# Substitutions in a minibinder against Plethodontid modulating factor

Target sequence: MAKFLALLLTTAAALGLVQAQCPANAVLCGTTIVDTLQCAPEGSLVFITPAGNDPRNCAFHTNEDGLPQGRGAFCCAEGRCFQNGLQASCD

Starting binder sequence: QSSSSSSSSRRARRLLRQLRRLIRRARRLVRRLLRRTSDPKYRRYLRRFERHSSEFSRWVVRRLARKSRKNPEPLIAQYIDELEDFIERLERRQ

Structure prediction before any mutation:
Amino acid sequence: MAKFLALLLTTAAALGLVQAQCPANAVLCGTTIVDTLQCAPEGSLVFITPAGNDPRNCAFHTNEDGLPQGRGAFCCAEGRCFQNGLQASCD
Amino acid sequence: QSSSSSSSSRRARRLLRQLRRLIRRARRLVRRLLRRTSDPKYRRYLRRFERHSSEFSRWVVRRLARKSRKNPEPLIAQYIDELEDFIERLERRQ
Repeated sequence: MAKFLALLLTTAAALGLVQAQCPANAVLCGTTIVDTLQCAPEGSLVFITPAGNDPRNCAFHTNEDGLPQGRGAFCCAEGRCFQNGLQASCD
Repeated sequence: QSSSSSSSSRRARRLLRQLRRLIRRARRLVRRLLRRTSDPKYRRYLRRFERHSSEFSRWVVRRLARKSRKNPEPLIAQYIDELEDFIERLERRQ
């Protein structure tokens, strides 16, 4: 069991090629982008994040190529960005 | 045909160099702002950019390598625009 699981993880790491695109035309919390989906790095969010905010507490629109954008981004209190399907909200 | 592919690679590299130049300029502005601001939230925001900006440059290269059928120039240009907007916001804060 452990050796079989380790082989699967090693194979995925060796293929290490696929970083999924974010869903297109969605509104995604930074935690969804960076931690859950891992479809873009924190580095791609930091310069589009409203000043003074942690990108993980903000929501970002994605364009038709699945790229997070600065336009329309909004930020919540710490830990208060909630993802519901392809929509995000504070509270 | 193969010449077209090589030419597209050269254009993409020129745009990536422009992006890296803008990142360096943004880093200089961030360091200057860090010397002048005491607000801890804004300081964390600025340090986060410092910490992650090189990660972003590498990710752009990896992402673009996967789109061999598409011209990568518009995607790089999008990020150049976003970074220019960021620099303008930093400059307003000086």

The target is Plethodontid modulating factor from Sordariales, or possibly one domain of it. The site comprises a short target helix, Glu42 to Ile48, and the loops around it, which the 94-residue binder meets mainly with its second and third helices. All structures, and all judgments of whether a substitution strengthens, weakens or maintains binding, come from computation rather than measurement. Each mutant is built from and compared with the parent, the best design up to that point.

## The acidic edges of the site

The first mutant combines p.Glu55Gln and p.Gln78Glu, at binder positions that rest on target Pro41 and Leu67, respectively. It ranks far lower than the starting design. Gln55 keeps Pro41 and hydrogen-bonds to the target backbone at Gly43, but Glu78 only grazes target Asn63 and Gln69, and binder Lys70 loses its salt bridge to target Asp65. A new negative charge near that aspartate may be unfavorable, although the two substitutions cannot be separated.

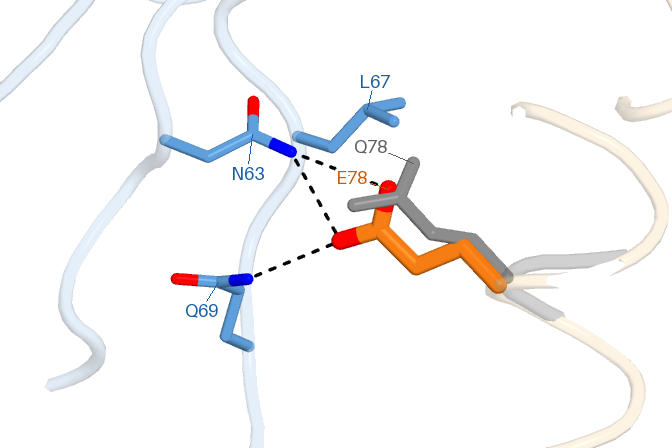
Substitution p.Gln78Glu with target Asn63, Leu67 and Gln69; in close-ups the old side chain is gray, the new one orange and the target's residues blue. Throughout, dashed lines are the polar contacts of just the one model drawn; the discussion ignores those that don't recur across predictions.

The pair p.Pro74Arg and p.Leu75Ile alters helix 3, where binder Pro74 has no steady target contact and Leu75 lies against target Leu67. This mutant is predicted to bind better and becomes the parent. Arg74 forms a salt bridge with target Asp65, which Lys70 no longer does, and Ile75 packs against the same aspartate. Arginine may be the better-placed charge partner, but either substitution could contribute.

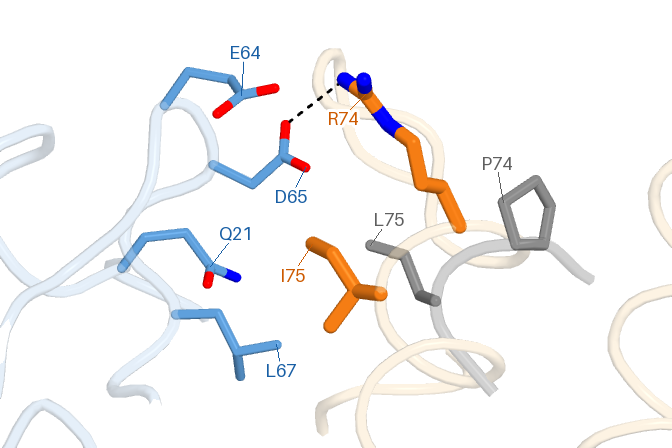
Substitutions p.Pro74Arg and p.Leu75Ile with target Gln21, Glu64, Asp65 and Leu67.

In the new parent, binder Arg48 forms a salt bridge with target Asp54 and lies along Val46 and Pro55, while binder Arg66 has no stable partner. Together, p.Arg48Glu and p.Arg66Glu are expected to hurt badly. Glu48 sits near the like charge of target Glu42, the binder shifts, and its His52 loses a hydrogen bond to Glu42. Since Glu66 also lacks a steady contact, repulsion at position 48 is the likelier cause.

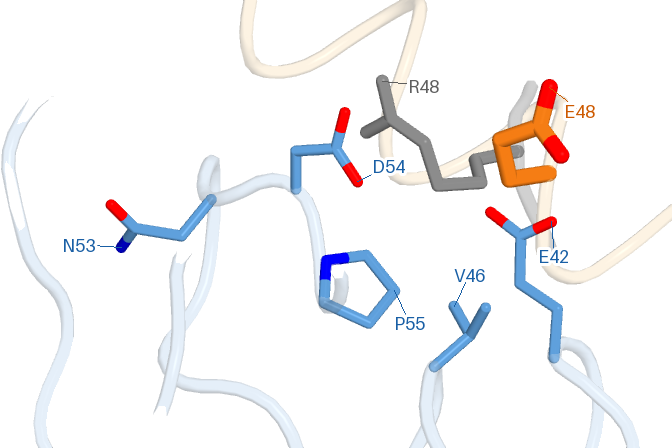
Substitution p.Arg48Glu with target Glu42, Val46, Asp54 and Pro55.

Binder Glu55, which makes no lasting target contact in this parent, is changed alone in p.Glu55Tyr. The mutant ranks about level with the parent, which is retained. The tyrosine finds no steady partner either, so its ring appears to add little.

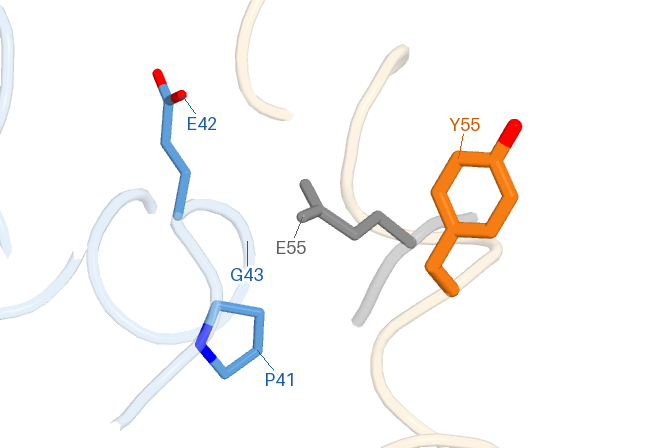
Substitution p.Glu55Tyr with target Pro41, Glu42 and Gly43.

## The Phe47 face and the surrounding loops

Substitution p.Leu83Ile changes a helix 3 residue of the binder that packs against target Phe47. The prediction is essentially unchanged, and leucine stays. Ile83 still meets the ring, suggesting that a hydrophobic side chain of equal size can serve despite its different branching.

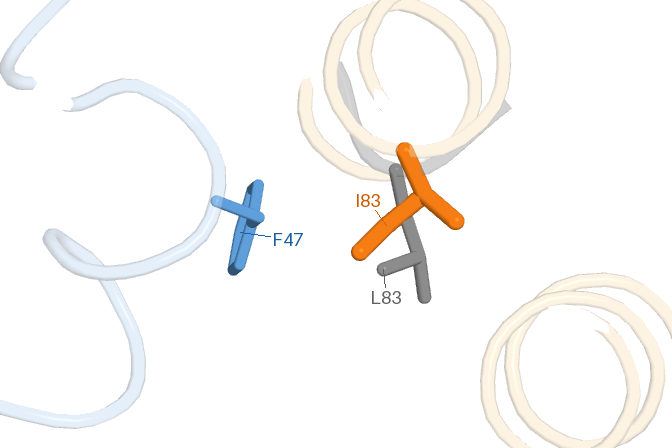
Substitution p.Leu83Ile with target Phe47.

The next mutant pairs p.Lys70Ile, at a binder loop residue that just brushes target Gln21, with p.Leu83Val, again opposite Phe47. It comes out behind in the prediction. Ile70 settles against Gln21 and Val83 still reaches Phe47, while binder Tyr42 leaves target Ala51. A smaller side chain at 83 or the lost positive charge at 70 could be responsible.

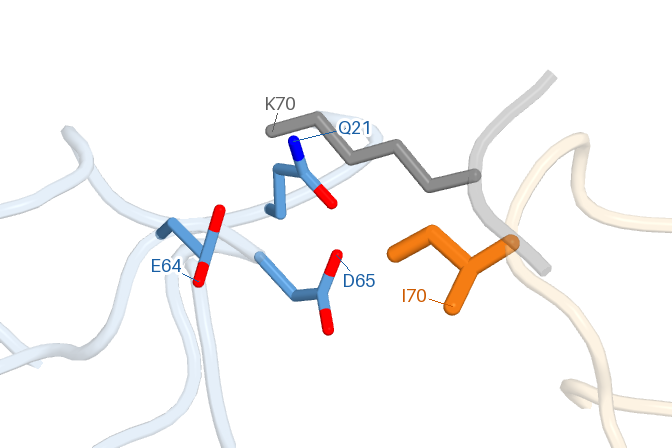
Substitution p.Lys70Ile with target Gln21, Glu64 and Asp65.

Binder Tyr45 lies along the target loop from Thr49 to Gly52 and hydrogen-bonds to the Thr49 backbone; binder Gln78 now hydrogen-bonds to target Asn63 and Asp65 and touches Leu67. The mutant with p.Tyr45Asn and p.Gln78Thr is far inferior by the score. Asn45 makes only a hydrogen bond to the target backbone at Asn53, and Thr78 retains only Leu67. Both replacements are probably too short to do their predecessors' work.

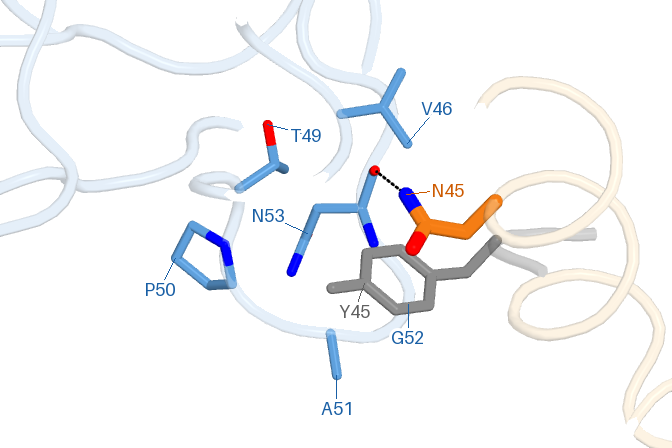
Substitution p.Tyr45Asn with target Thr49, Pro50, Ala51, Gly52 and Asn53.

Substitution p.Arg63Leu replaces a helix 2 residue of the binder that scarcely reaches target Gln19. The mutant ranks higher and is adopted as the parent. Leu63 has no steady target contact, though binder Glu55 gains a hydrogen bond to the target backbone at Gly43. The contacts do not clearly explain the gain, which may be indirect.

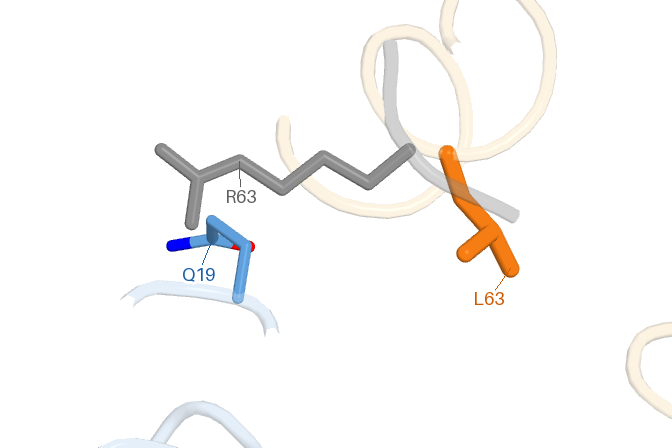
Substitution p.Arg63Leu with target Gln19.

Binder Ser57, also in helix 2, has no regular contact with the target and is altered in p.Ser57Val. Predicted binding stays about the same, and the substitution is not kept. Valine likewise engages no target residue, consistent with a position outside the interface.

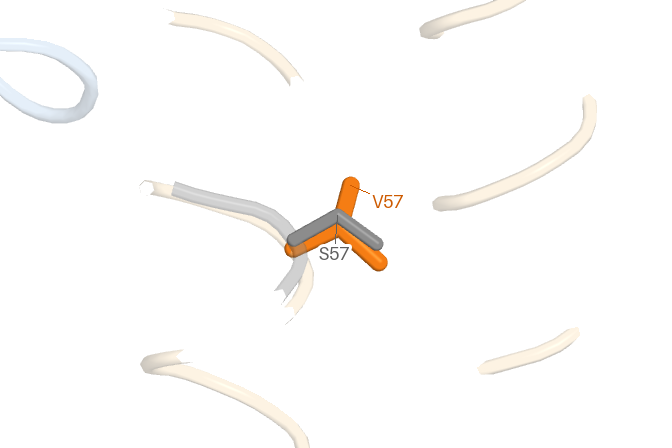
Substitution p.Ser57Val, with no target residue close enough to be drawn.

Substitutions p.Phe49Tyr and p.Arg69Phe affect binder residues that touch, respectively, target Val46 and Phe47, and target Gln21. The mutant comes out roughly even, leaving the parent in place. Tyr49 preserves both contacts and Phe69 extends from Gln21 to Asp65, but binder Arg48 loses a salt bridge to target Glu42. Gains and losses may cancel.

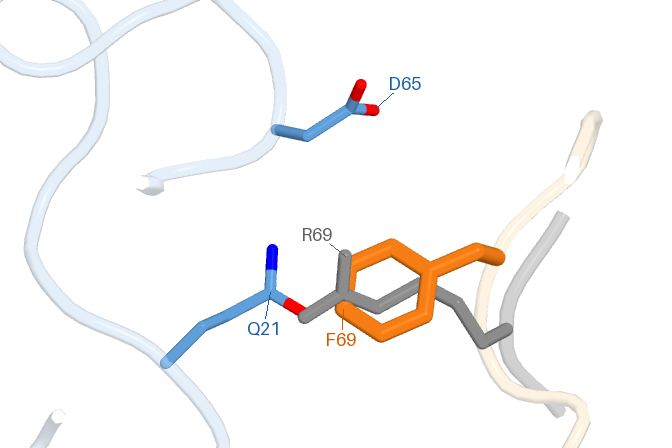
Substitution p.Arg69Phe with target Gln21 and Asp65, the old binder superimposed on the new pose.

## The Thr49–Gly52 loop and the target helix

Substitution p.Tyr45Gln revisits the tyrosine on the target's Thr49–Gly52 loop. It comes with p.Glu82Lys, at a binder residue that packs against target Phe47 and Ile48 and hydrogen-bonds to the Gly70 backbone. The mutant is predicted to bind worse. Gln45 bonds to the backbone at Thr49 and Gly52 but packs only against Ala51, while Lys82 trades the Gly70 bond for one to target Gln69. Hydrogen bonds may not make up for the ring's coverage, though the charge reversal could also matter.

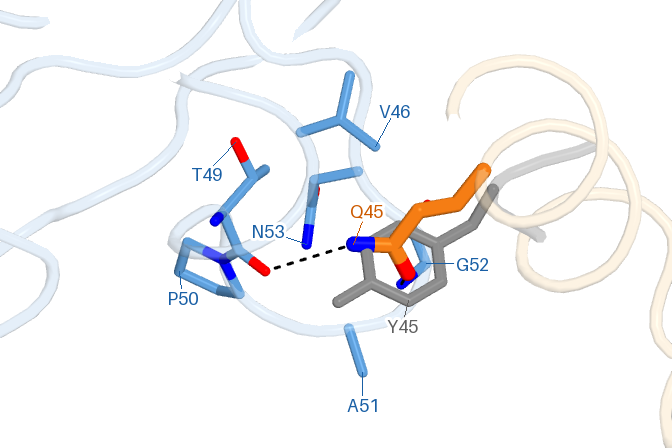
Substitution p.Tyr45Gln with target Thr49, Pro50, Ala51 and Gly52.

Binder Phe56 covers Gly43, Ser44 and Phe47 of the target helix, and p.Phe56Tyr adds a hydroxyl to its ring. The change is expected to hurt. Tyr56 no longer meets Gly43, and binder Glu55 loses its hold on target Pro41 and Gly43. The hydroxyl probably fits poorly in this closely packed spot.

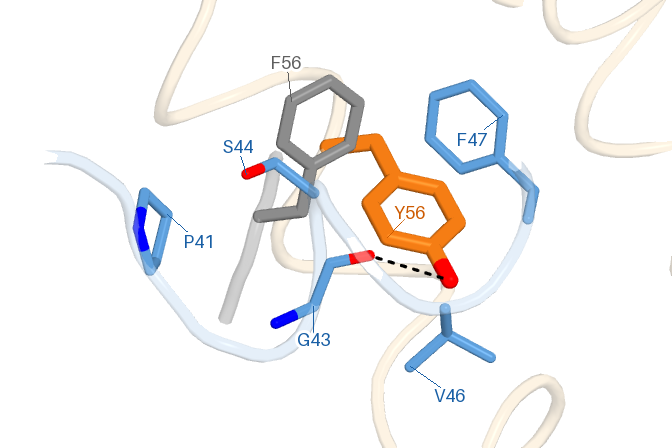
Substitution p.Phe56Tyr with target Gly43, Ser44 and Phe47.

Substitutions p.Tyr45Ile and p.Arg89Trp replace binder residues that hydrogen-bond to the target backbone at Thr49 and Phe47, respectively. This mutant falls far behind in the prediction. The complex cannot be modelled with confidence, so no new contacts can be assigned. Losing both backbone anchors is a plausible but unconfirmed cause.

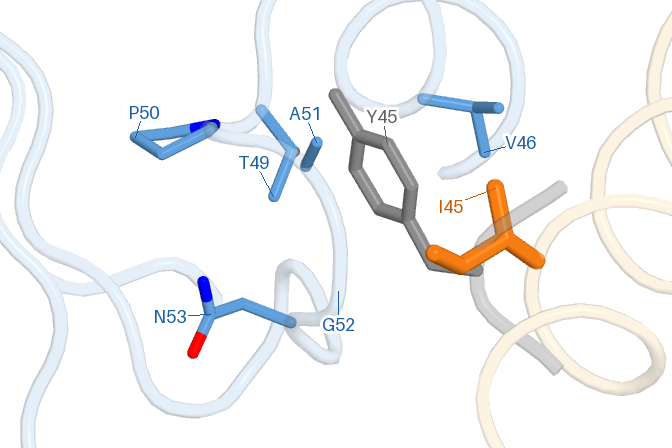
Substitution p.Tyr45Ile with target Thr49, Pro50, Ala51 and Gly52.

In the parent, binder Tyr79 spans target Ser44, Phe47 and Leu67. The mutant p.Tyr79Asp ranks lower. Asp79 hardly reaches Phe47, and a new hydrogen bond from binder Gln78 to the target backbone at Pro68 apparently does not compensate. A short, charged side chain seems ill suited to this largely hydrophobic patch.

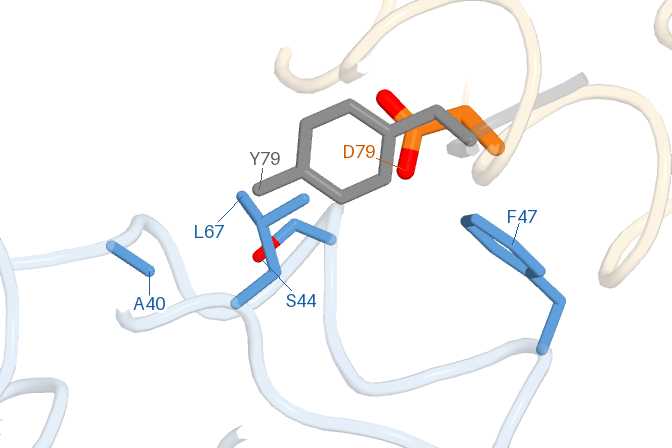
Substitution p.Tyr79Asp with target Ser44, Phe47 and Leu67.

Substitution p.Phe56Leu, at the ring covering target Gly43, Ser44 and Phe47, is combined with p.Ile75Leu, which restores the starting residue where isoleucine now only skims target Leu67. The mutant is comparable by the score and is not carried forward. Leu56 keeps Ser44 and Phe47, and Leu75 packs against Leu67. Position 56 may therefore not require a ring, unless Leu75 offsets a loss.

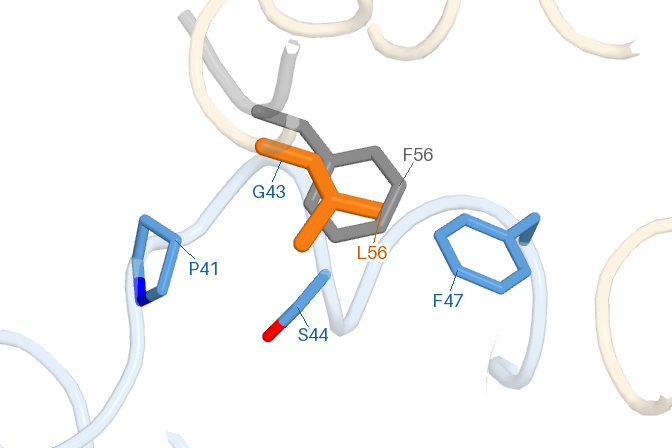
Substitution p.Phe56Leu with target Gly43, Ser44 and Phe47.

Substitution p.Leu83Val is now made alone, at the binder leucine facing target Phe47. It is inferior to the parent by the score. Val83 still touches the ring, but contacts rearrange elsewhere, with binder Gln78 no longer packing against target Leu67 and Tyr79 leaving target Ser44. Because isoleucine is tolerated, the likely problem is valine's smaller volume rather than its branching.

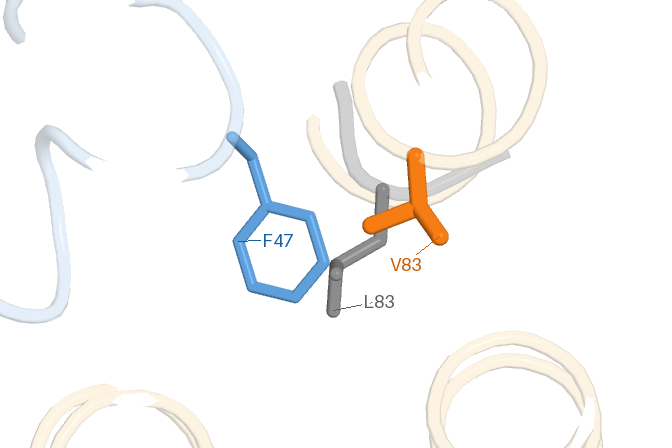
Substitution p.Leu83Val with target Phe47.

Binder Glu55 now touches target Pro41 and bonds to the Gly43 backbone, while binder Phe86 rests on target Phe47. With p.Glu55Arg and p.Phe86Met, predicted binding is much worse. Arg55 has no steady partner, and Met86 remains on Phe47. Flexible methionine may be a poor stand-in for ring-to-ring packing, but the change at 55 may share the cost.

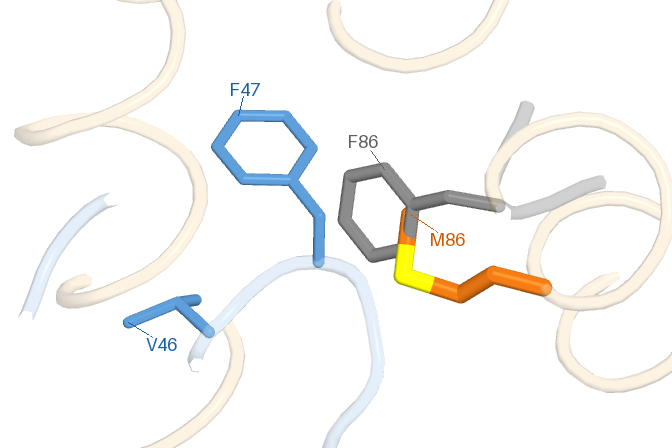
Substitution p.Phe86Met with target Val46 and Phe47.

The single substitution p.Tyr45Leu changes the binder residue that lines the target's Thr49–Gly52 loop and bonds to its backbone. The mutant ranks far lower. Leu45 touches only target Val46 and Ala51 and has no hydroxyl to bond with Thr49. Taken with the asparagine, glutamine and isoleucine mutants, this suggests that the loop favors a broad ring and a polar tip together.

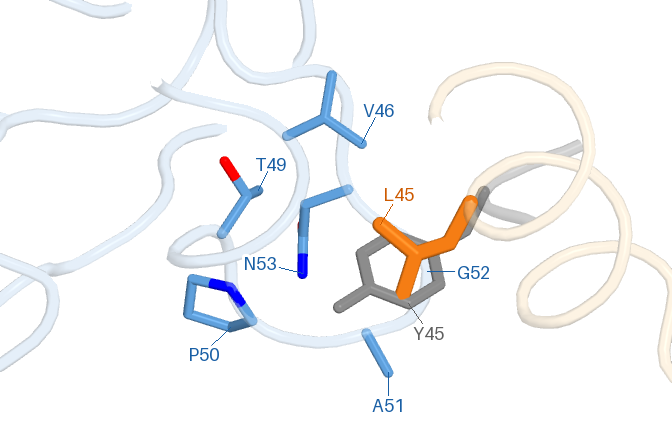
Substitution p.Tyr45Leu with target Val46, Thr49, Pro50, Ala51 and Gly52.

Substitutions p.Phe56Met and p.Phe86Gly replace binder rings that both contact target Phe47, the former also covering Gly43 and Ser44. The pair is expected to hurt greatly. Met56 retains Ser44 and Phe47, Gly86 is almost out of contact, and binder Tyr45 slips from target Thr49 and Pro50. Glycine, which removes the side chain and tends to destabilize helices, is the stronger suspect, though it is not tested alone.

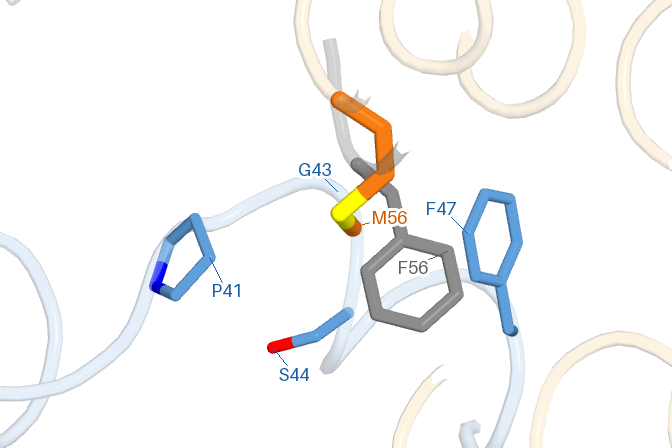
Substitution p.Phe56Met with target Gly43, Ser44 and Phe47.

## What the target wants from a binder

The best design carries p.Arg63Leu, p.Pro74Arg and p.Leu75Ile. It ranks higher than the starting design, and its interface is predicted with confidence.

Final binder sequence: QSSSSSSSSRRARRLLRQLRRLIRRARRLVRRLLRRTSDPKYRRYLRRFERHSSEFSRWVVRLLARKSRKNPERIIAQYIDELEDFIERLERRQ

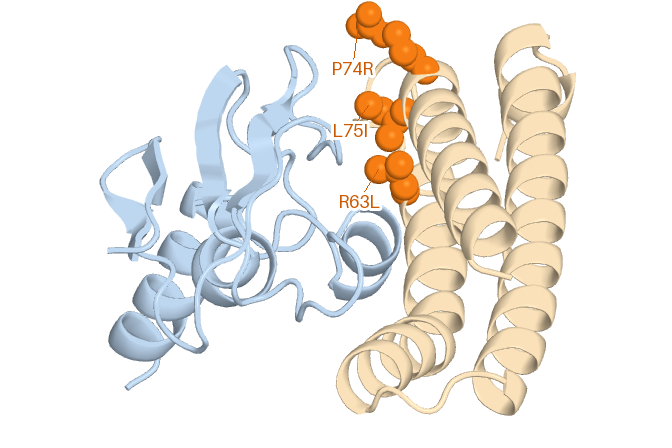
The whole final complex, with the target in pale blue, the binder in pale orange and the side chains that differ from the start as orange spheres.

The predictions favor enclosing target Phe47 with large hydrophobic side chains at binder positions 49, 56, 79, 83 and 86. Position 49 appears to accept phenylalanine or tyrosine, 56 phenylalanine or perhaps leucine, and 83 leucine or isoleucine. Tyr79 is favored over aspartate, and Phe86 is best retained, though its replacements come only in double mutants. Beside this core, binder Tyr45 covers the target's Thr49–Gly52 loop and bonds to its backbone, and every mutant lacking it ranks lower.

At the edges, the predictions favor positive charge facing the target's acids, with binder Arg48 against Glu42 and Asp54 and binder Arg74 against Asp65. Binder Gln78, Glu82 and Arg89 supply hydrogen bonds that appear worth keeping, although this evidence also comes from paired substitutions. Leucine is favored over arginine at binder position 63, for reasons that remain unclear.

The predictions argue against placing acidic side chains near the target's acids, shrinking or charging the hydrophobic residues around Phe47, adding a hydroxyl at binder position 56, and replacing Tyr45.